# Designing a minibinder for bacterial aspartate carbamoyltransferase

The target is bacterial aspartate carbamoyltransferase.

Target sequence: MRKLGTPFNALAALLLACAVTPAPAQMTQQEHVHQMSHGVMPFDVSRSVHIFRMTEQGGVQRVIARDAGAGEQIALIQQHLAHEAERFQNGDYSDPAKLHGPAMPGIRELQEGASRIRVSYTALPDGAEITFETTDIHLLTAVHRWFGAQLSEHGADAKAE

Starting binder: MSELLEMIYQEYKFLRKRKATRKQTKEVIWEYKADYISISDEEMEELVDQVLAIVQEQYRREQ

Structure prediction before any mutation:
């Protein structure tokens, strides 16, 4: 029959109030990423989907325009990701650090271990992707930690695959 | 807490496919603790032990 991975709460005392909770009074990480994105990404983040897939070799970050007819948006995504892939190959993760904060999970390890990570770029009809590959298990886990944090921080604009 | 358990469970599965030793796997999985400031060393150790038990049992059943 069906098995639901239902969330569960920490303490019984607030059981009634906490069933569905994100904190409405706080700026969410998605809202923070949205505000900061105008200085880091040239395309409209709200009209794109960021897909993060963890793999046995590392991971794949894909960015896709929500409207496949938005040629200008697609070109901006492609240009930005090609530039970012080159920067990541050289150990430069400053744009993610500006966007998500300097203590983002996995970033320090990826910067320090950049020579042991192969980073490649692929254009797609509706966007682009960056592939990260490593034989070092500490860097593999660093990629996965980083992707998990990005999924949390991008909210509705991101998904796992 | 449940989110962390799921993440380290998935990470264990990746590391097993990479044929990491049990010792290498525990060392690498422990790096997730740096991302979760509210978890104690004791809580993290318990989560790691839970995941190890689950993965070990699944492996034995599949042999």
């Amino acid at each position: 029959m069906r098995k639901l991975g239902t969330p569960f709460n920490a303490l019984a005392a607030l059981l009634l109030a906490c069933a569905v909770t994100p904190a409405p009074a706080q700026m969410t990480q998605q809202e923070h990423v949205h505000q900061m994105s105008h200085g880091v990404m040239p395309f409209d983040v709200s009209r794109s989907v960021h897909i993060f897939r963890m793999t046995e070799q590392g991971g794949v970050q894909r960015v896709i325009a929500r409207d496949a007819g938005a040629g200008e948006q697609i070109a901006l995504i492609q240009q930005h990701l090609a530039h970012e892939a080159e920067r990541f190959q050289n150990g430069d993760y400053s744009d993610p650090a500006k966007l998500h904060g300097p203590a983002m999970p996995g970033i320090r390890e990826l910067q320090e271990g950049a020579s042991r990570i192969r980073v490649s770029y692929t254009a797609l009809p509706d966007g682009a992707e960056i592939t990260f590959e490593t034989t070092d298990i500490h860097l593999l886990t660093a990629v996965h930690r980083w992707f998990g944090a990005q999924l949390s921080e991008h909210g509705a604009d991101a998904k796992a695959e | 807490m449940s989110e962390l358990l799921e993440m380290i469970y998935q990470e264990y599965k990746f590391l097993r496919k990479r044929k990491a030793t049990r010792k290498q796997t525990k060392e690498v999985i422990w790096e997730y603790k740096a991302d979760y400031i509210s978890i104690s060393d004791e809580e993290m150790e318990e989560l790691v032990d839970q995941v190890l038990a689950i993965v070990q049992e699944q492996y034995r059943r599949e042999q």

Every structure described here, and every rise, fall or lack of change in binding, is computed rather than measured.

## The binder helices around target T141

Trial 1 makes the change E11N in the parent, the best design so far, which for now is the starting binder. E11, in binder helix 1, rests against target T141 and H144 and hydrogen bonds to both. The change is predicted to weaken binding greatly. N11 keeps H144 but loses T141, and as the binder moves, its Q24 leaves target I137. Asparagine probably lacks the reach or charge this site favors.

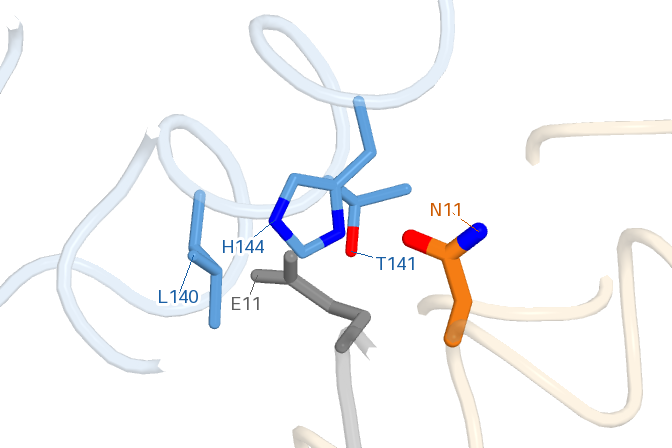
E11N near target L140, T141 and H144, with the old side chain gray, the new one orange and target residues blue. Throughout, dashed lines are the polar contacts of just the one model drawn; the text goes by what most predictions agree on, which may be fewer bonds.

Trial 2 tests T25I in helix 2, where the threonine has no lasting contact with the target. Predicted binding is about the same, so the parent stays. The isoleucine finds no partner either, although the binder resettles with its E31 against target H138. Added hydrophobicity probably counts for little with nothing to cover.

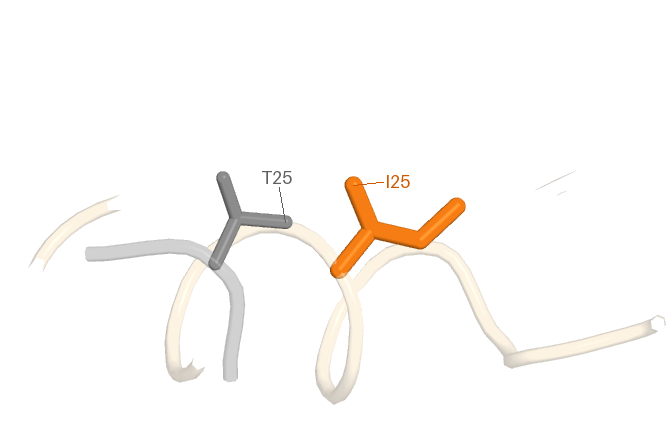
T25I, with no target residue close enough to be drawn.

Trial 3 combines E11A, L15M and E31R. Binder E11 bonds to target T141 and H144, L15 lies against target I137, and E31 hydrogen bonds to target H138. This variant is a far poorer predicted binder, with no reliable placement on the target. Removing both acids could cost their hydrogen bonds, but the three effects cannot be separated.

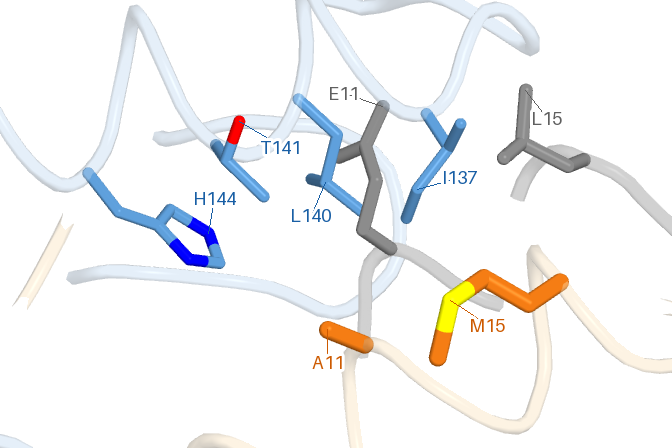
E11A and L15M near target I137, L140, T141 and H144.

## Helix 2 and the patch around target R145

Trial 4 introduces A34E, replacing an alanine that only grazes target R145. The predicted stability of the complex is essentially unchanged, and the parent is kept. E34 forms a salt bridge with R145 but also sits near the negative target E109, so attraction and repulsion may cancel.

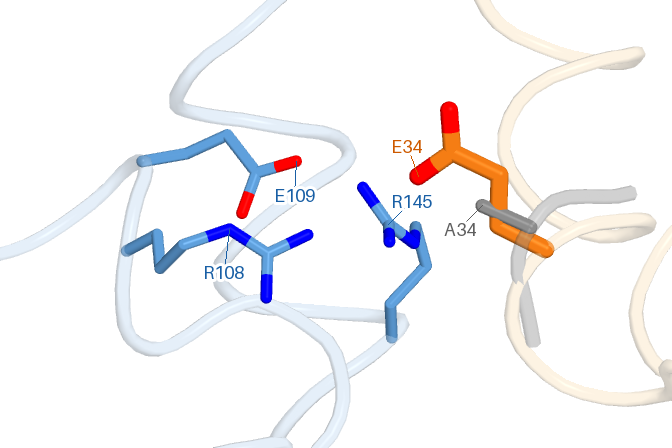
A34E near target R108, E109 and R145.

Trial 5 tries D35M. The binder's aspartate lies against target P105 and forms a salt bridge with target R145. Methionine here is predicted to diminish binding. It touches both residues but cannot pair with a charge. In the altered pose, binder E31 takes over the bridge, close to the like-charged target E109, while E11 loses its hydrogen bond to target T141 and Y32 its contact there. Nonpolar contact seems a poor substitute for the acid.

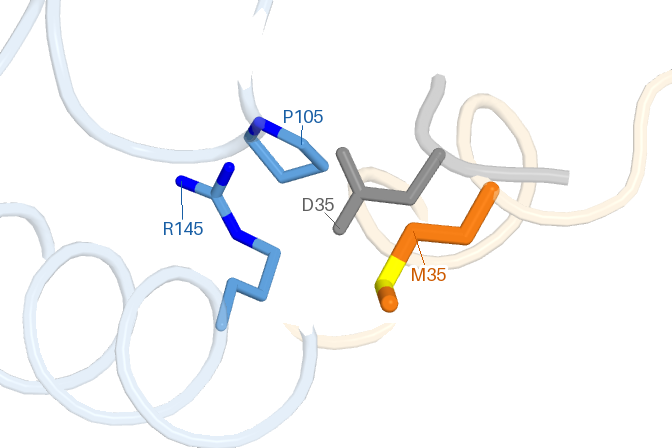
D35M beside target P105 and R145.

Trial 6 makes S2I, E31L and D35M together. Binder S2 has no regular partner, E31 bonds to target H138, and D35 meets target P105 and R145. The set is predicted to destabilize the complex. L31 and M35 both lie along R145, and M35 also touches target P105 and A149. The binder shifts, with I2 brushing target L15 and I54 meeting target L11. Meanwhile, binder L15 and Q24 leave target I137, and E11 loses its bond to target T141. The new hydrophobic contacts apparently do not repay these losses.

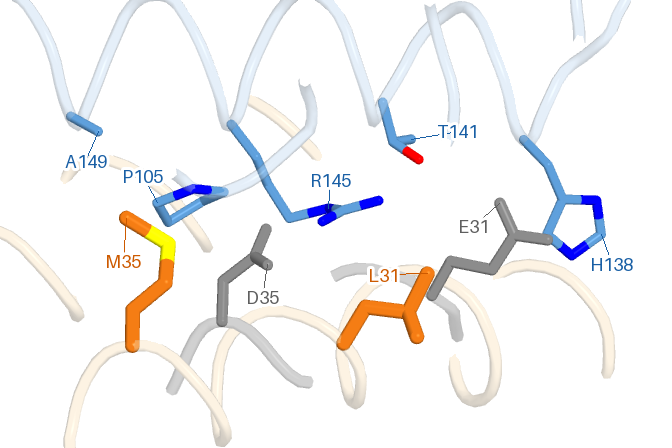
D35M and E31L near target P105, H138, T141, R145 and A149.

Trial 7 combines K17R, Y32R and A53P. Binder K17 lies against target E56 in a salt bridge, Y32 rests on target T141 and R145, and A53, in helix 3, makes no sustained contact. Together the changes are predicted to strengthen binding, and all three enter the new parent. R17 preserves the E56 pairing, R32 touches only R145, and P53 has no partner. Binder E27 now meets target H138, while Q24 loses target I137 and V28 loses both I137 and H138. These contacts do not reveal which change helps.

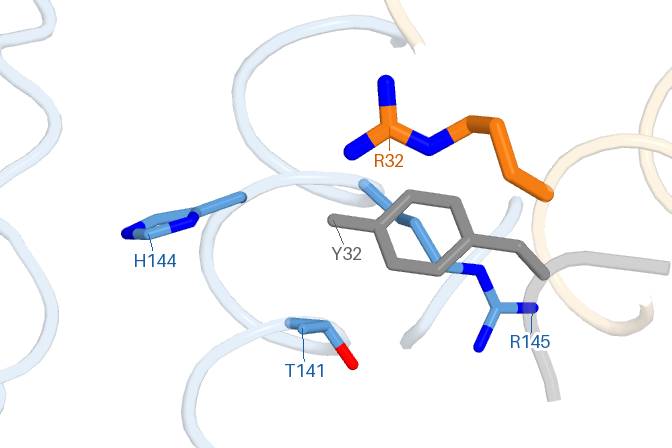
Y32R near target T141, H144 and R145.

## The rim of the interface and the edge near target I137

Trial 8 tests E6V in helix 1, where the glutamate has no consistent target partner. A large loss of binding is predicted. V6 has no partner either, but the binder moves: Q24 and V28 recover the contacts lost in trial 7, and E27 leaves target H138. That does little to explain the loss. Valine is a poor helix former and may unsettle helix 1.

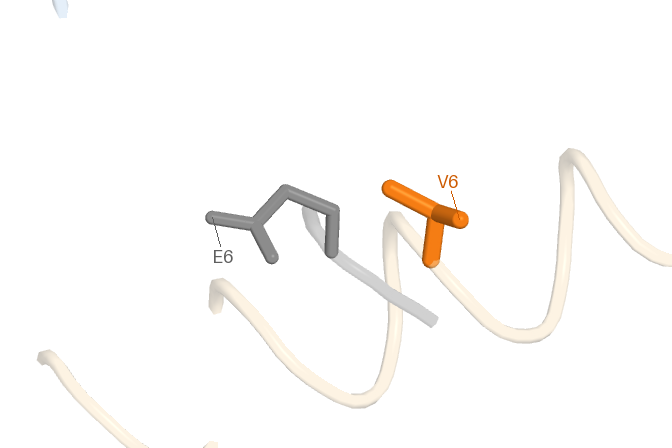
E6V, with the old binder laid onto the new pose and no target residue close enough to be drawn.

Trial 9 makes Q24V in helix 2, where the glutamine now only skims target I137. This is predicted to destabilize the complex severely, and no dependable binding pose emerges. So light a contact hardly accounts for the result. A side chain that branches next to the backbone, as valine does, may suit this helix poorly.

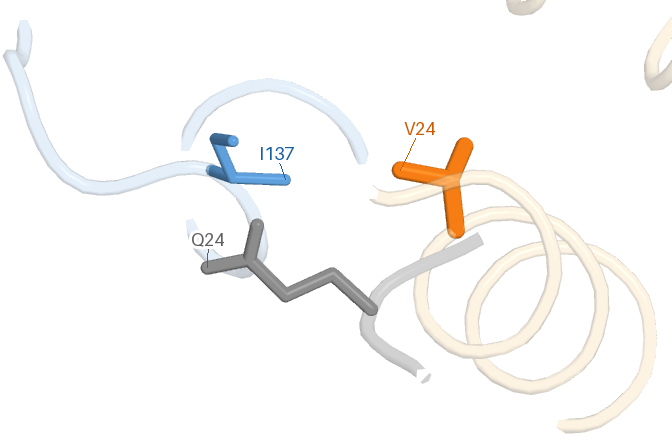
Q24V near target I137, with the variant laid onto the earlier design's pose.

Trial 10 brings together V28F, E31R and Q63R. Binder V28 sits against target T141, E31 touches and hydrogen bonds to target H138, and the terminal Q63 has no regular contact. The result is a much poorer predicted binder whose position on the target is uncertain. Phenylalanine may crowd T141, and arginine may be repelled by target R145, but neither is tested alone.

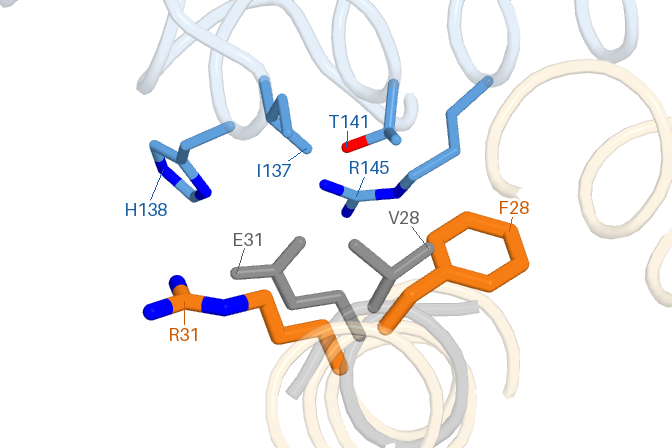
E31R and V28F near target I137, H138, T141 and R145.

Trial 11 tries E62Q in helix 3, at a residue with no persistent target contact. Removing this charge is predicted to weaken binding. The binder's placement changes, but Q62 gains no partner, and the contacts leave the loss unexplained.

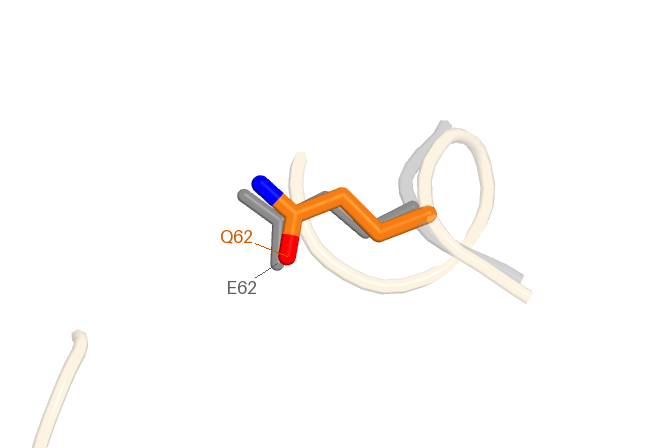
E62Q, with the old binder laid onto the new pose and no target residue close enough to be drawn.

Trial 12 returns to binder E6, which has no lasting target contact, with E6R. The change is predicted to boost binding, so R6 is carried forward. The arginine finds no partner, and binder E27 slips off target H138 as the pose adjusts. Any benefit is probably indirect. Unlike valine, arginine is polar and favors helices, and unlike glutamate, it makes the binder less negative.

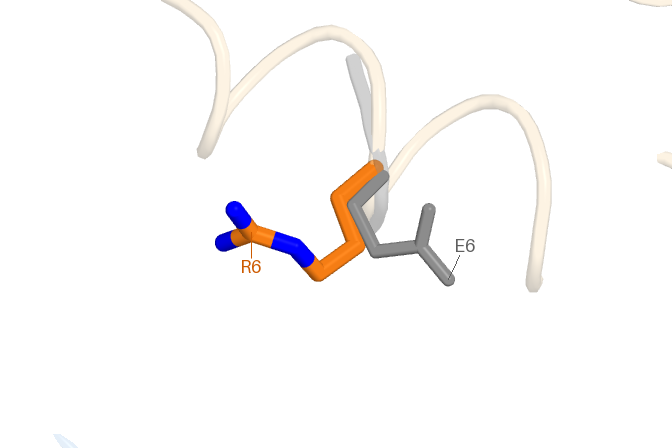
E6R, with the old binder laid onto the new pose and no target residue close enough to be drawn.

## The contacts from target E56 across to R145

Trial 13 combines L5N, E31T and P53W. Binder L5 and P53 have no regular target partners, while E31 lies against target H138 and hydrogen bonds to it. The combination is predicted to diminish binding sharply. In the new pose, N5 meets target L15, W53 grazes target L4, and binder E11 gains a hydrogen bond to target T141. T31 only brushes target T141 and R145. Losing the H138 bond may matter, though the other changes could also disturb the binder's fold.

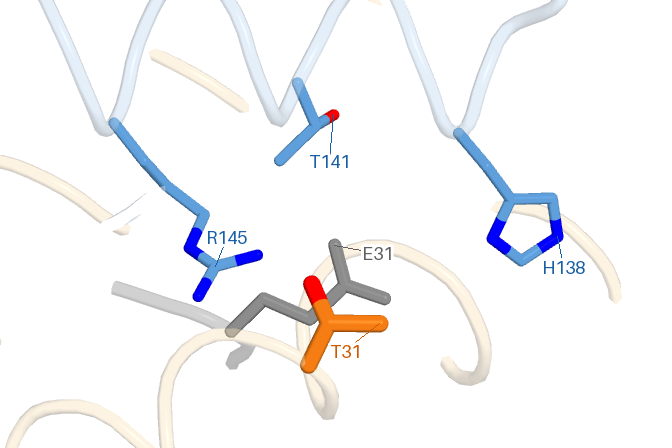
E31T near target H138, T141 and R145.

Trial 14 tests E11A alone. In this parent, E11 touches target T141 and H144 and hydrogen bonds to H144. Alanine is predicted to weaken binding greatly, leaving no trustworthy pose. A methyl group cannot hydrogen bond or reach as far. With E11N, this suggests that the site needs glutamate's length, charge or both.

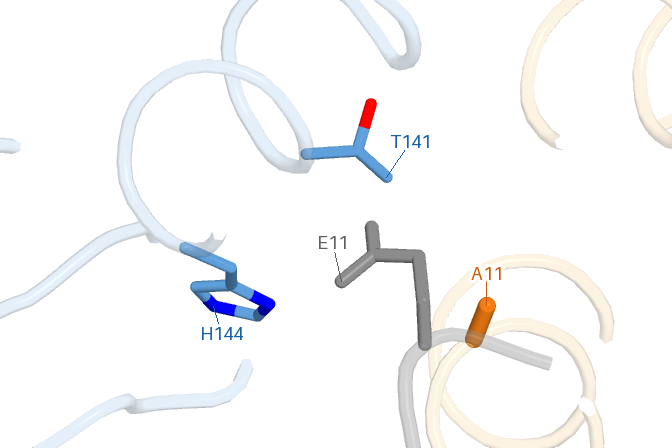
E11A beside target T141 and H144.

Trial 15 makes M1I, F14L and R32K. Binder M1 has no sustained contact, F14 nestles among target M54, T55, E56 and H144, and R32 lies along target R145. The changes are predicted to destabilize the complex strongly, and the binder cannot be placed with confidence. Each looks conservative, but leucine may fill less of the ring's site. The trial does not isolate that effect.

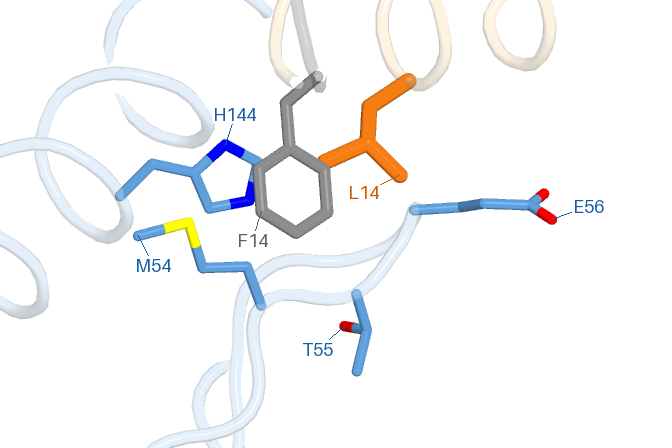
F14L among target M54, T55, E56 and H144.

Trial 16 applies R32Y, restoring the starting residue where the binder's arginine lies along target R145. This design is a better predicted binder and becomes the parent. Y32 keeps the R145 contact. As the binder resettles, its E27 touches and hydrogen bonds to target H138, and E31 moves its side-chain packing from H138 to R145. A neutral aromatic ring probably suits R145 better than another positive charge does. This hints that trial 7 owed its gain to K17R, A53P or both, although position 6 has changed since.

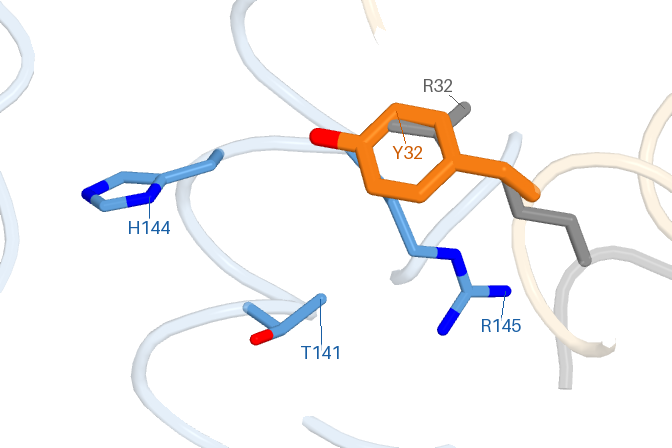
R32Y near target T141, H144 and R145, with the old binder laid onto the new pose.

Trial 17 tries F14K, replacing the ring that sits among target M54, T55, E56 and H144. The predicted weakening of binding is large. K14 retains only H144, and the binder shifts. Its R17 no longer lies against E56, and R18 loses a hydrogen bond to the backbone of target T135. The broad ring likely fills this site and holds the neighboring arginines in place, which a flexible, charged chain does poorly.

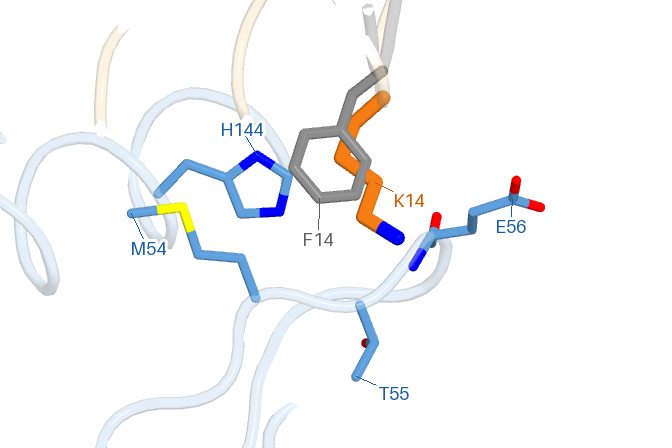
F14K near target M54, T55, E56 and H144.

Trial 18 makes L15V, where the binder's leucine rests on target I137. Valine is predicted to diminish binding greatly, and no convincing pose is found. Although still hydrophobic, it is shorter and less suited to a helix, so it may fall short of I137 or loosen helix 1.

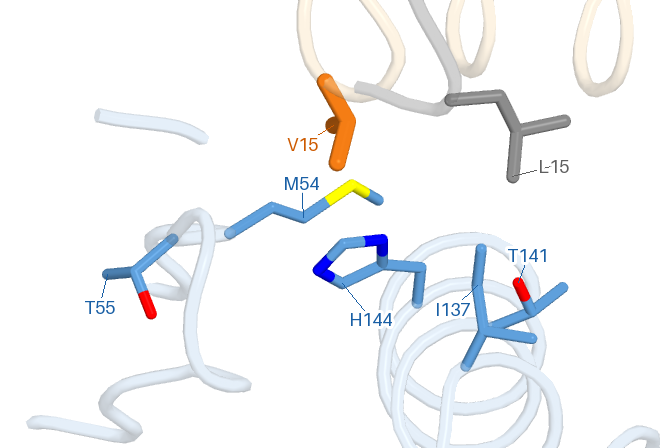
L15V near target M54, T55, I137, T141 and H144, with the variant laid onto the earlier design's pose.

Trial 19 tests D35R, reversing the charge of the binder residue that touches target P105 and pairs with target R145. The variant is a far poorer predicted binder. In a different pose, R35 keeps P105 but forms its salt bridge with target E153 instead. As with D35M, the pairing of position 35 with R145 is lost, and here repulsion probably adds to the cost.

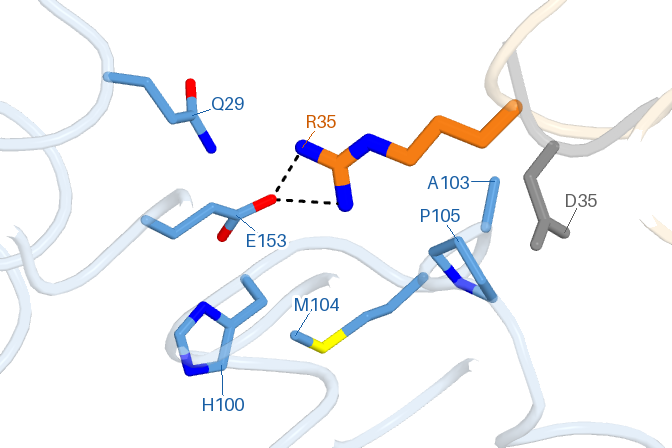
D35R near target H100, M104, P105 and E153, with the old binder laid onto the new pose.

## The whole interface

The best design comes from trial 16. It differs from the start by E6R, K17R and A53P, and is predicted to bind far more strongly, with a confidently modelled interface.

Final binder: MSELLRMIYQEYKFLRRRKATRKQTKEVIWEYKADYISISDEEMEELVDQVLPIVQEQYRREQ

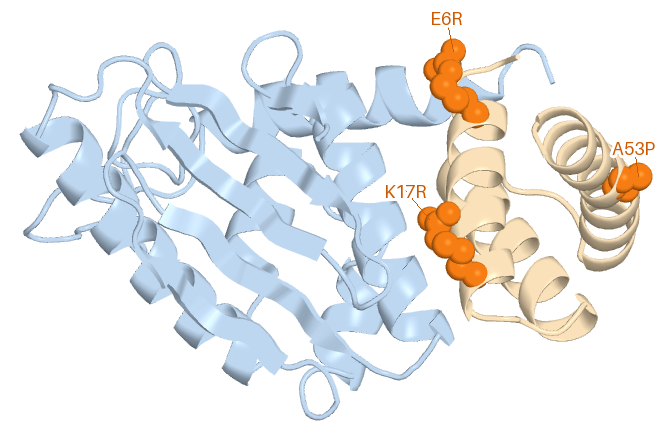
The whole final complex, with the target pale blue, the binder pale orange and side chains that differ from the start as orange spheres.

On binder helix 1, the predictions favor a glutamate at 11 reaching target T141 and H144, an aromatic ring at 14 among target M54, T55, E56 and H144, and a leucine at 15 against target I137. Binder R17 pairs with target E56, and R18 hydrogen bonds to the backbone of target E56 and T135.

On helix 2, they favor acids: E27 and E31 bond to target H138, and E31 and D35 pair with target R145. Tyrosine is preferred to arginine at 32, beside R145, and the compact V28 rests on target T141. Binder M7 and I37 add contacts with target G148 and L4, respectively, but neither was varied.

The predictions argue against shortening residues 11 or 15, putting lysine at 14, giving up the acid at 35, or placing positive charge beside target R145. Valine fares badly at 6 and 24, and an extra acid near target E109 brings no gain. Positions without target contacts, such as 6 and 62, still affect predicted binding and deserve the same care as the rest.